Side-chain swaps in an antibody Fv against TrpR YerC/YecD

The target was TrpR YerC/YecD from Coriobacteriia: MTVAGEKNDELGRLLEALCSLETTEEARALLADLCTPREVEDLSQRLEVARMLAAGASYADVSRTTGASSTTVSRVSKCLNGEKGGYRMVLSRLGE

The starting Fv, numbered sequentially along its heavy (H:) and light (L:) chains: VH: QVQLQESGPGLVKPSQTLSLTCSFSGFSLTNAALAVGWIRQPSGKGLEWLAYILSSDIAYYNPSLKSRLTISKDTSKNQVSLKITSVTAADTAVYFCARIFFPAFDYWGQGTLVTVSS VL: DIQMTQSTSSLSASVGDRVTITCRASQRIDNLLAWYQQKPGKAVKLLIYYASYLQSGVPSRFSGSGSGTDYTLTISSLQQEDFATYFCQQHYDGTVTFGQGTKLEIK

A model of the two together, with the target as the first chain:
Amino acid sequence: MTVAGEKNDELGRLLEALCSLETTEEARALLADLCTPREVEDLSQRLEVARMLAAGASYADVSRTTGASSTTVSRVSKCLNGEKGGYRMVLSRLGE
Amino acid sequence: QVQLQESGPGLVKPSQTLSLTCSFSGFSLTNAALAVGWIRQPSGKGLEWLAYILSSDIAYYNPSLKSRLTISKDTSKNQVSLKITSVTAADTAVYFCARIFFPAFDYWGQGTLVTVSS
Amino acid sequence: DIQMTQSTSSLSASVGDRVTITCRASQRIDNLLAWYQQKPGKAVKLLIYYASYLQSGVPSRFSGSGSGTDYTLTISSLQQEDFATYFCQQHYDGTVTFGQGTKLEIK
Repeated sequence: MTVAGEKNDELGRLLEALCSLETTEEARALLADLCTPREVEDLSQRLEVARMLAAGASYADVSRTTGASSTTVSRVSKCLNGEKGGYRMVLSRLGE
Repeated sequence: QVQLQESGPGLVKPSQTLSLTCSFSGFSLTNAALAVGWIRQPSGKGLEWLAYILSSDIAYYNPSLKSRLTISKDTSKNQVSLKITSVTAADTAVYFCARIFFPAFDYWGQGTLVTVSS
Repeated sequence: DIQMTQSTSSLSASVGDRVTITCRASQRIDNLLAWYQQKPGKAVKLLIYYASYLQSGVPSRFSGSGSGTDYTLTISSLQQEDFATYFCQQHYDGTVTFGQGTKLEIK
């Protein structure tokens, strides 16, 4: 479904931009322009929650270490094991 | 290729401390999304989880055995170690180390037999 | 402490059979369950994680299902190499327990 097709094109262009990044410096620059500082903090926190959960950390330890609410930890846990597989895919690639 | 290998003493006398080392390759605990743990299996019996350790050194232990267990790691050597104090014949088992990618142990070592006997 | 019960300790079947192995948790575990295959002299092999996801390299005749407290491993057409012991395992909130195992034997 599109809002006159623009929504599909706009998302597609964003996905292509993300896939074009080659360095952490490029990713930092793009995130700084696309996101508020709060949004970057929230994205960073969710990824750290996912990393700890993937290693088997308890919910209490994840909350204590990351500062995330129990609601955030629960949501990330469902996504980590969800159908999309985005966290599992990226986490298996990172941390080399 | 992800590989894990256990090493241990083979034979331990009662009341002594059992020390086990897991050496692994194909991954590193610099990856905070991974952990390594220990499972044992007495002859003809089921699997019993013992402990696992995160890259941050946070450790989780089987509550029924926690007072006797210590897990530790050396990230630079790709090693995880387990100590079990005050062993008895009930600790005779095959000991496995395995990698965690939650909620599963996705790669296992072949196991090492430890016998507790006078 | 979450107990995992495999009510059948041993099961006999023939090549080609459809086999179902069950596992029950003493409380809800949010599908945080894995299935393993163990053969003598071989490393333990992960088959299924998160109740229903097939581990890479595992044949598609293996499948997992269930939710809440009741979970099932199915082998749709049993092969000679599938005779082994099968364990379920939960990993809820920092603790791990295994079922006692189900030995699948050739008839």

All structures and changes in binding reported here were computed, and none was measured.

H:Ala33Ser/L:Tyr53Phe/L:His91Asn in the binding loops was predicted to strongly disfavor binding relative to the starting Fv, which remained the template. H:Ala33 had made a backbone hydrogen bond with target Ala55, L:Tyr53 had bonded to the backbone of target Asn81, and L:His91 had grazed target Gly56. The variant could not be placed reliably on the target, leaving the responsible swap unknown.

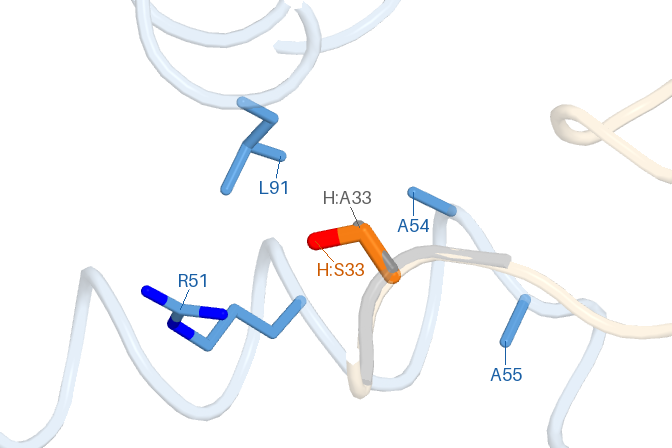
H:Ala33Ser near target Arg51, Ala54, Ala55 and Leu91, with the old side chain gray, the new one orange and target residues blue. Dashes in these pictures mark polar contacts in a single prediction; the text counts only contacts that most of the models share.

The Fv with L:Val96Ser was a weaker predicted hit than the template. Neither residue held a steady contact with the target, so contacts did not explain the loss. Valine may have supported the neighboring loops better than a small polar serine.

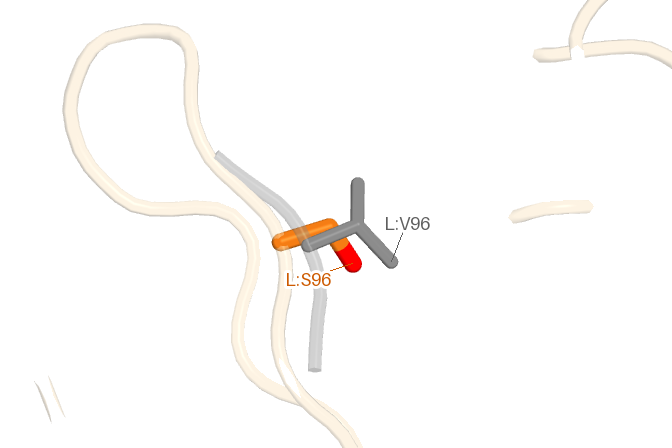
L:Val96Ser, with no target residue near enough to be drawn.

The next variant was H:Tyr60Arg/L:Tyr53Arg/L:Asp93Ser, and its computed verdict was strongly destabilizing for binding. H:Tyr60 had rested on target Ala57 and Ser58, hydrogen bonding to the Ser58 backbone and Asp61. L:Tyr53 and L:Asp93 had bonded to the target backbone at Asn81 and Tyr59. No dependable complex emerged, possibly because those bonds were disturbed or because the loops became much more positive.

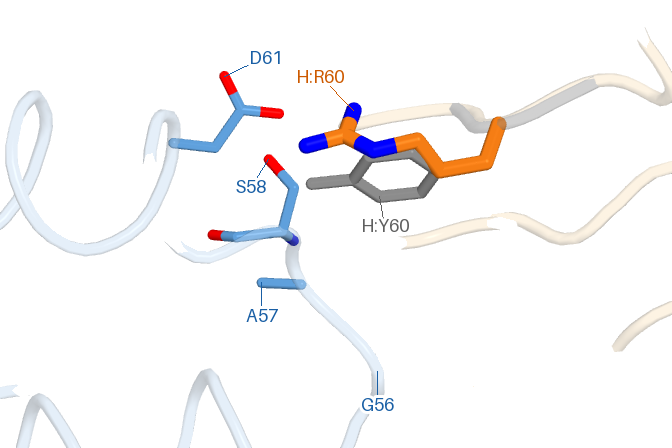
H:Tyr60Arg laid onto the template's pose, beside target Gly56, Ala57, Ser58 and Asp61.

H:Ala33Ser/H:Phe102Leu/L:Tyr53His was predicted to favor binding, and all three swaps entered the template. H:Leu102 kept the backbone hydrogen bonds to target Ala54 and Arg88 and still lay against Leu53 and Ala54, but touched Leu80 in place of Gly56. A branched aliphatic side chain plausibly fitted this hydrophobic patch better than a ring. H:Ser33 preserved alanine's contacts, L:His53 only brushed target Asn81 and Gly82, and L:Tyr92 gained contact with target Tyr59. This variant alone could not apportion the credit.

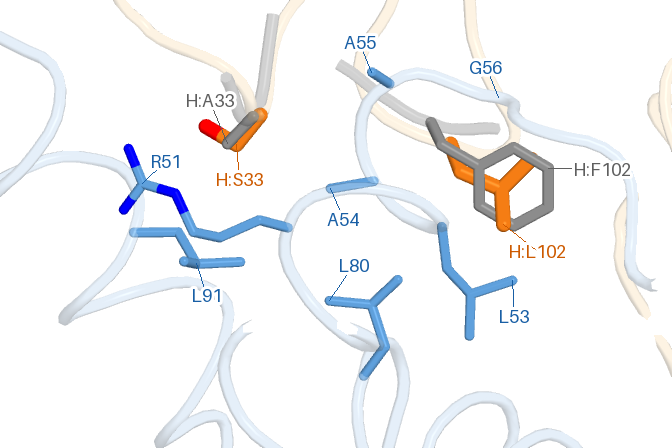
H:Phe102Leu and H:Ala33Ser among target Arg51, Leu53, Ala54, Ala55, Leu80 and Leu91.

With the reversion H:Leu102Phe, the Fv was modelled as a weaker hit than the new template. The backbone bonds survived, but the ring met target Gly56 instead of Leu80. H:Phe101 also lost target Leu91, and L:Tyr92 lost target Tyr59. This single swap showed that leucine had contributed to the preceding gain, perhaps by letting nearby residues settle closer.

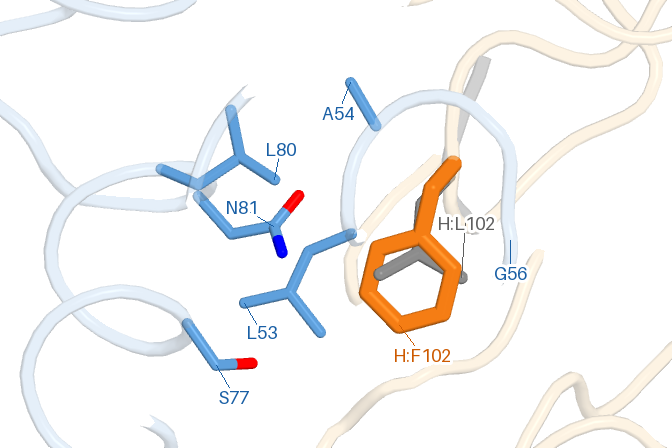
H:Leu102Phe beside target Leu53, Ala54, Gly56 and Leu80.

For H:Asn31Asp/H:Ile100Val/H:Phe101Tyr, the predicted verdict was strongly destabilizing for binding. In the template, H:Asn31 met target Gly95, H:Ile100 skimmed target Ala54 and Ala55, and H:Phe101 nestled among target Ala54, Leu80, Arg88 and Leu91. A hydroxyl might have been costly in that largely nonpolar site, but with three swaps and no trustworthy placement this remained a guess.

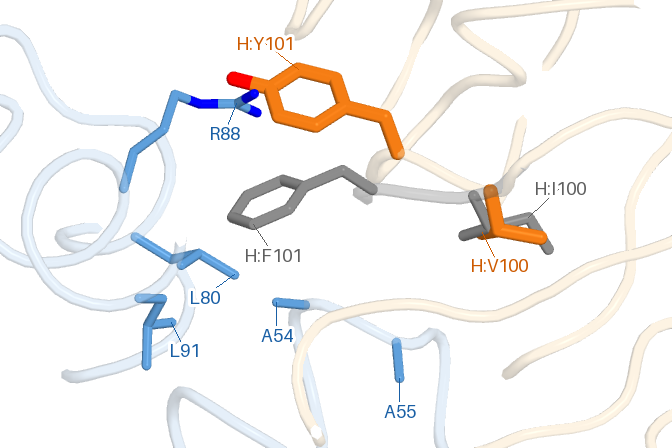
H:Phe101Tyr and H:Ile100Val laid onto the template's pose, near target Ala54, Leu80, Arg88 and Leu91.

H:Phe101Leu/H:Leu102Ile/L:Tyr50Thr was computed to disfavor binding heavily. It removed the H:Phe101 ring from its hydrophobic site and the L:Tyr50 ring from target Asn81. It also put a side-chain branch beside the hydrogen-bonded backbone of H:102. Any of these could have mattered, and the bound arrangement was too uncertain to tell.

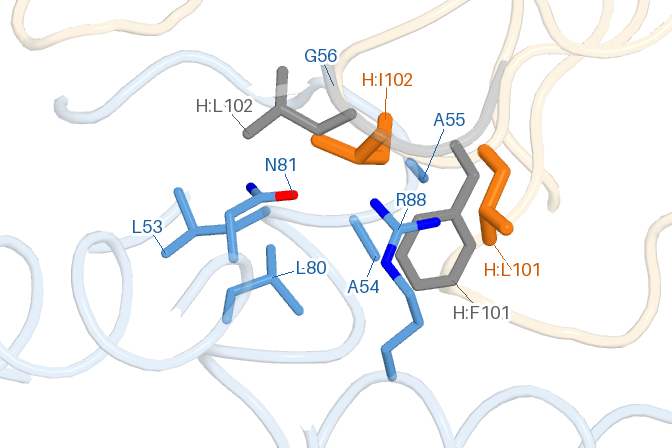
H:Leu102Ile and H:Phe101Leu laid onto the template's pose, near target Leu53, Ala54, Leu80 and Arg88.

The Fv carrying H:Leu34Ala/H:Leu102Phe/L:His91Asn was a far weaker predicted hit than the template. H:Phe102 again exchanged target Leu80 for Gly56, while H:Ala34 grazed target Ala55 as leucine had. L:Asn91 lost histidine's faint touch on target Gly56, and L:Tyr92 and L:Asp93 no longer lay against target Tyr59. Phenylalanine alone had cost less, suggesting that one or both other swaps added to the damage.

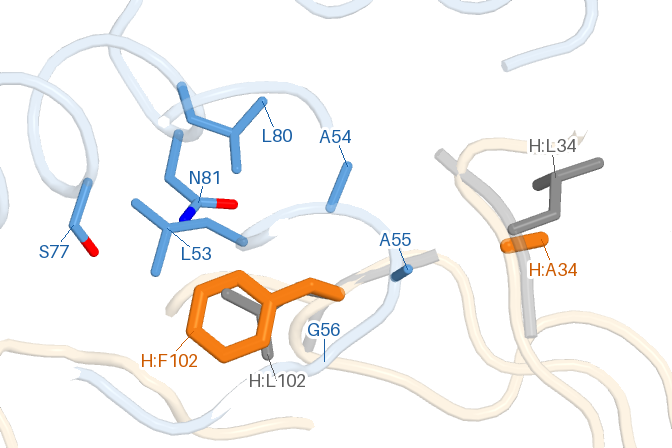
H:Leu102Phe and H:Leu34Ala with target Leu53, Ala54, Ala55, Gly56 and Leu80.

The single swap H:Leu102Ala received a computed verdict of roughly neutral for binding, and the template kept leucine. Alanine gave up target Leu53 and Leu80 but still touched Ala54 and retained the backbone bonds to Ala54 and Arg88. Leucine's advantage over phenylalanine therefore seemed to lie more in avoiding a bulky ring than in reaching target Leu80.

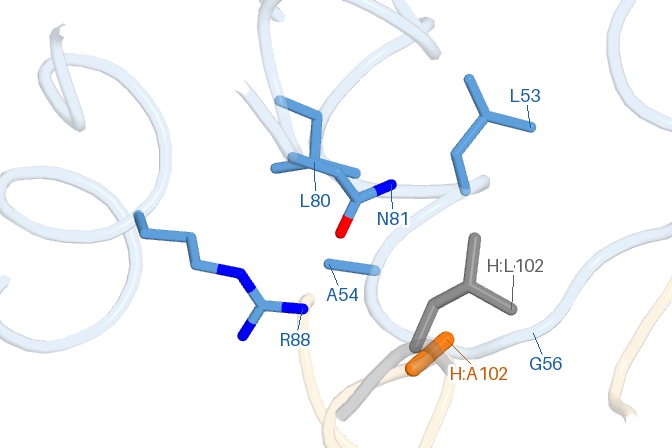
H:Leu102Ala beside target Leu53, Ala54, Leu80 and Arg88.

H:Leu102Phe/L:Leu32Asn/L:His53Phe was predicted to sharply disfavor binding. L:Leu32 had lightly touched target Tyr59 and Asn81, and L:His53 had skirted target Asn81 and Gly82. No credible complex was obtained. The ring at H:102 probably contributed, but the effects of the light-chain swaps could not be separated.

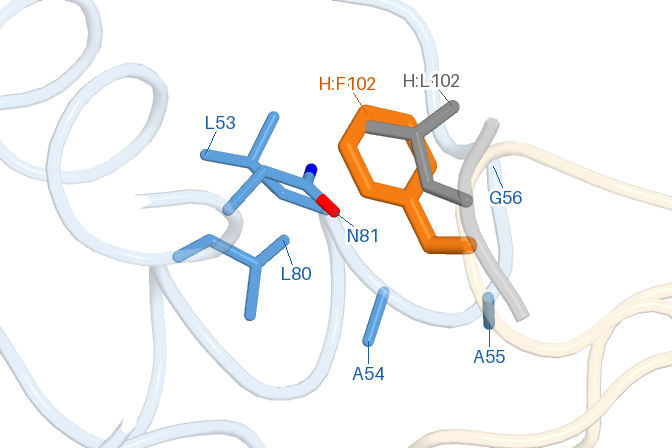
H:Leu102Phe laid onto the template's pose, near target Leu53, Ala54, Gly56 and Leu80.

The Fv with H:Leu102Tyr came out as a weaker predicted hit. Tyrosine kept the backbone bonds and the contacts with target Leu53 and Ala54, but missed Leu80, and its hydroxyl found no partner on the target. A new contact between H:Ala32 and target Arg51 did not compensate. Both aromatic residues had now fallen behind where alanine had not, consistent with limited room.

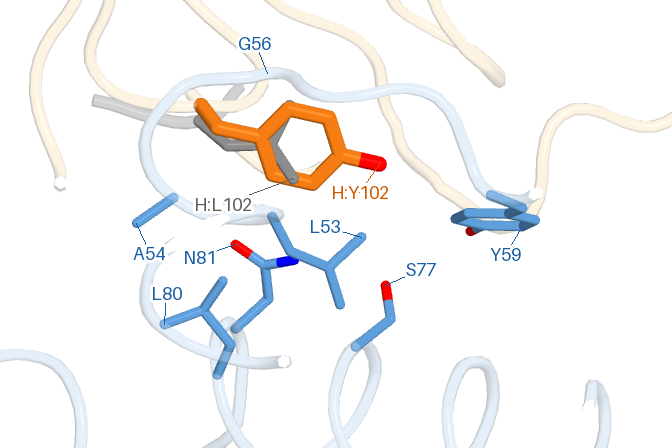
H:Leu102Tyr beside target Leu53, Ala54, Tyr59 and Leu80.

Next came H:Ala32His/H:Tyr60Leu/L:Tyr50Phe, modelled as strongly destabilizing for binding. The Fv shifted on the target, and none of the new residues held a steady contact. The hydrogen bonds of H:Tyr60 were gone, H:Leu54 left target Ala55, and L:Tyr92 and L:Asp93 lost their packing against target Tyr59. Removing H:Tyr60 was a plausible cause, though it was not isolated.

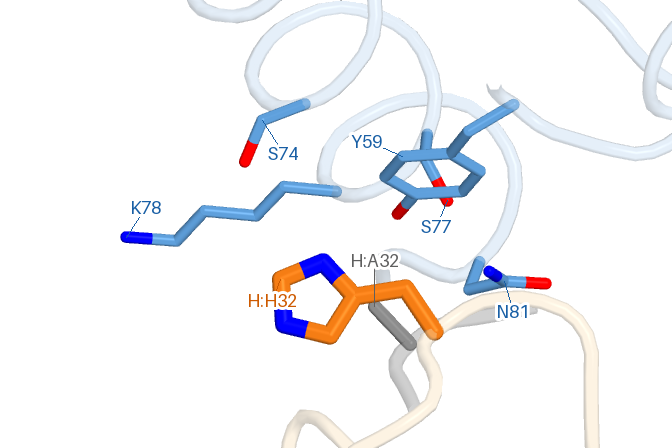
H:Ala32His, with the template laid onto the new pose, near target Tyr59, Ser74, Ser77, Lys78 and Asn81.

H:Leu54Thr, in the second heavy-chain binding loop, was predicted to strongly disfavor binding. Leucine had covered target Ala55 and Ala57, where a helix runs into a loop, whereas threonine made no lasting contact. These small nonpolar residues apparently needed a partner with more reach and hydrophobic surface than threonine offered.

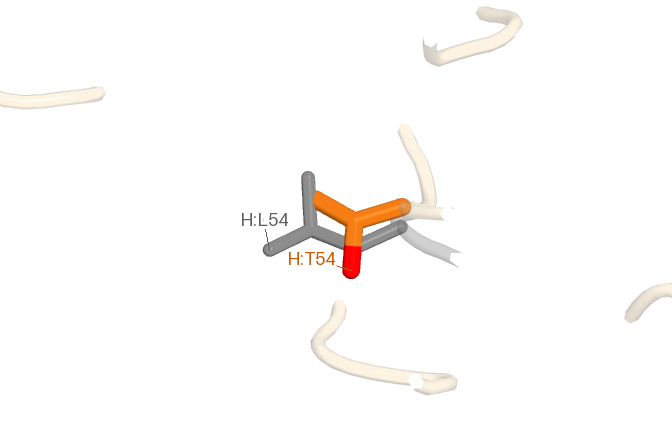
H:Leu54Thr, with the template laid onto the new pose and no target residue near enough to be drawn.

The Fv with H:Leu34Met was a stronger predicted hit and became the template. Methionine touched target Ala55 only lightly, as leucine had, and added a faint contact with Gly95. The larger changes lay elsewhere: H:Ile58 gained target Asp61, H:Ile100 settled against target Ala55, and H:Phe101 exchanged target Arg88 for Ser92. H:Leu102 lost its packing against target Leu53 and Ala54. The flexible, unbranched methionine probably acted indirectly, by adjusting how the heavy-chain loops sat.

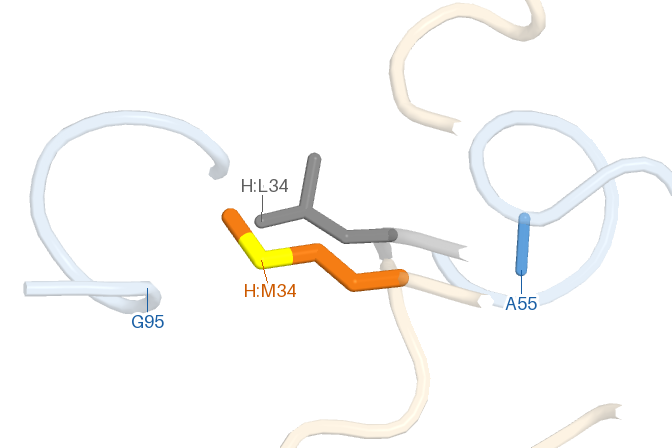
H:Leu34Met with target Ala55 and Gly95.

For H:Ala35Thr/L:Tyr49Ile/L:Tyr92Glu, the computed verdict was strongly destabilizing for binding. H:Ala35 had sat against target Ala55, the framework residue L:Tyr49 had grazed target Arg88, and L:Tyr92 had leaned on target Tyr59. The variant found no reliable position. Crowding by threonine or the exchange of a ring for a charge might have been responsible.

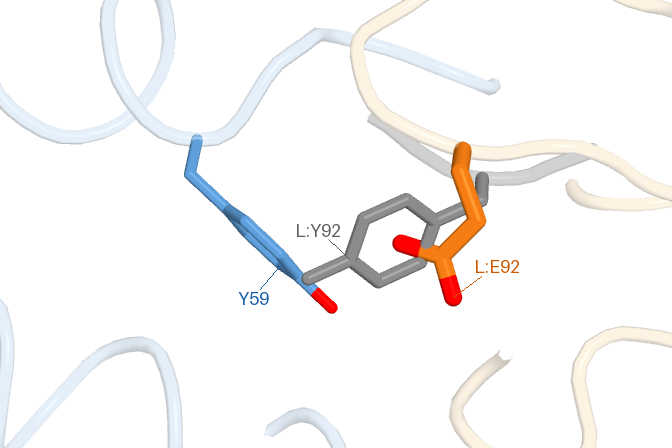
L:Tyr92Glu laid onto the template's pose, beside target Tyr59.

H:Ala32Asp/H:Tyr52Ala/H:Ile58Tyr was predicted to disfavor binding and was not kept. H:Ala32 had brushed target Arg51, Met52 and Ala55, whereas aspartate put a negative charge near target Glu48. H:Ala52 lost tyrosine's packing and hydrogen bond at target Gly56. H:Tyr58 kept target Asp61, reached Met52 and bonded to Thr65, while L:His91 closed onto target Gly56. Charge repulsion and the missing tyrosine seemingly outweighed these additions.

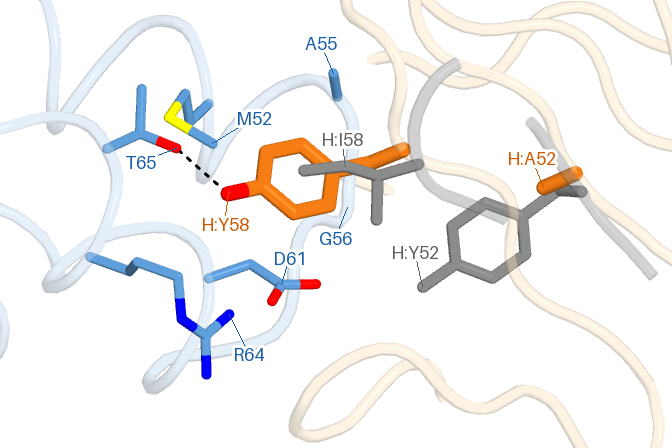
H:Ile58Tyr and H:Tyr52Ala near target Met52, Gly56, Asp61 and Thr65.

The best design overall carried H:Ala33Ser/H:Leu34Met/H:Phe102Leu/L:Tyr53His. It was predicted to bind far better than the starting Fv, through a confidently modelled interface.

Its sequence was: VH: QVQLQESGPGLVKPSQTLSLTCSFSGFSLTNASMAVGWIRQPSGKGLEWLAYILSSDIAYYNPSLKSRLTISKDTSKNQVSLKITSVTAADTAVYFCARIFLPAFDYWGQGTLVTVSS VL: DIQMTQSTSSLSASVGDRVTITCRASQRIDNLLAWYQQKPGKAVKLLIYYASHLQSGVPSRFSGSGSGTDYTLTISSLQQEDFATYFCQQHYDGTVTFGQGTKLEIK

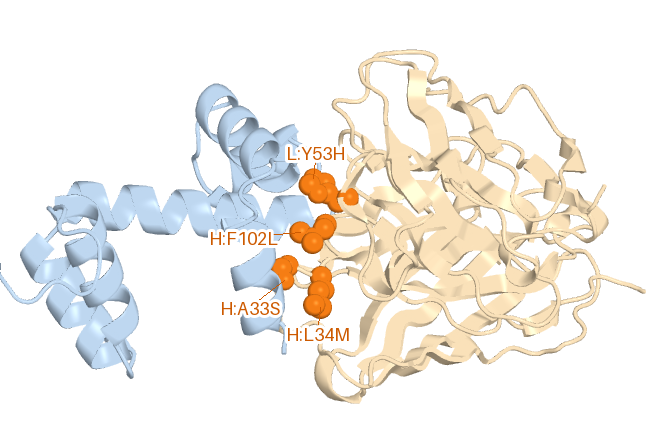
The whole final complex, with the target pale blue, the binder pale orange and side chains that differ from the start as orange spheres.

The predictions favored a binder that gripped the target from Ala54 to Tyr59, largely by its backbone. H:Ser33 and H:Leu102 bonded through their own backbones to target Ala55 and Ala54, while H:Tyr52, H:Tyr60 and L:Asp93 bonded to target Gly56, Ser58 and Tyr59. Hydrophobic side chains surrounded these bonds: H:Leu54 over target Ala55 and Ala57, H:Phe101 against target Ala54 and Leu91, and L:Tyr92 on target Tyr59. L:Tyr50 and L:His53 held the edge at target Asn81.

Single swaps gave the clearest predicted preferences: leucine or alanine over an aromatic ring at H:102, methionine over leucine at H:34, and nonpolar over small polar residues at H:54 and L:96. Less certainly, because the swaps came in groups, the predictions favored keeping the rings at H:52, H:60, H:101 and L:92, and avoiding a negative charge near target Glu48.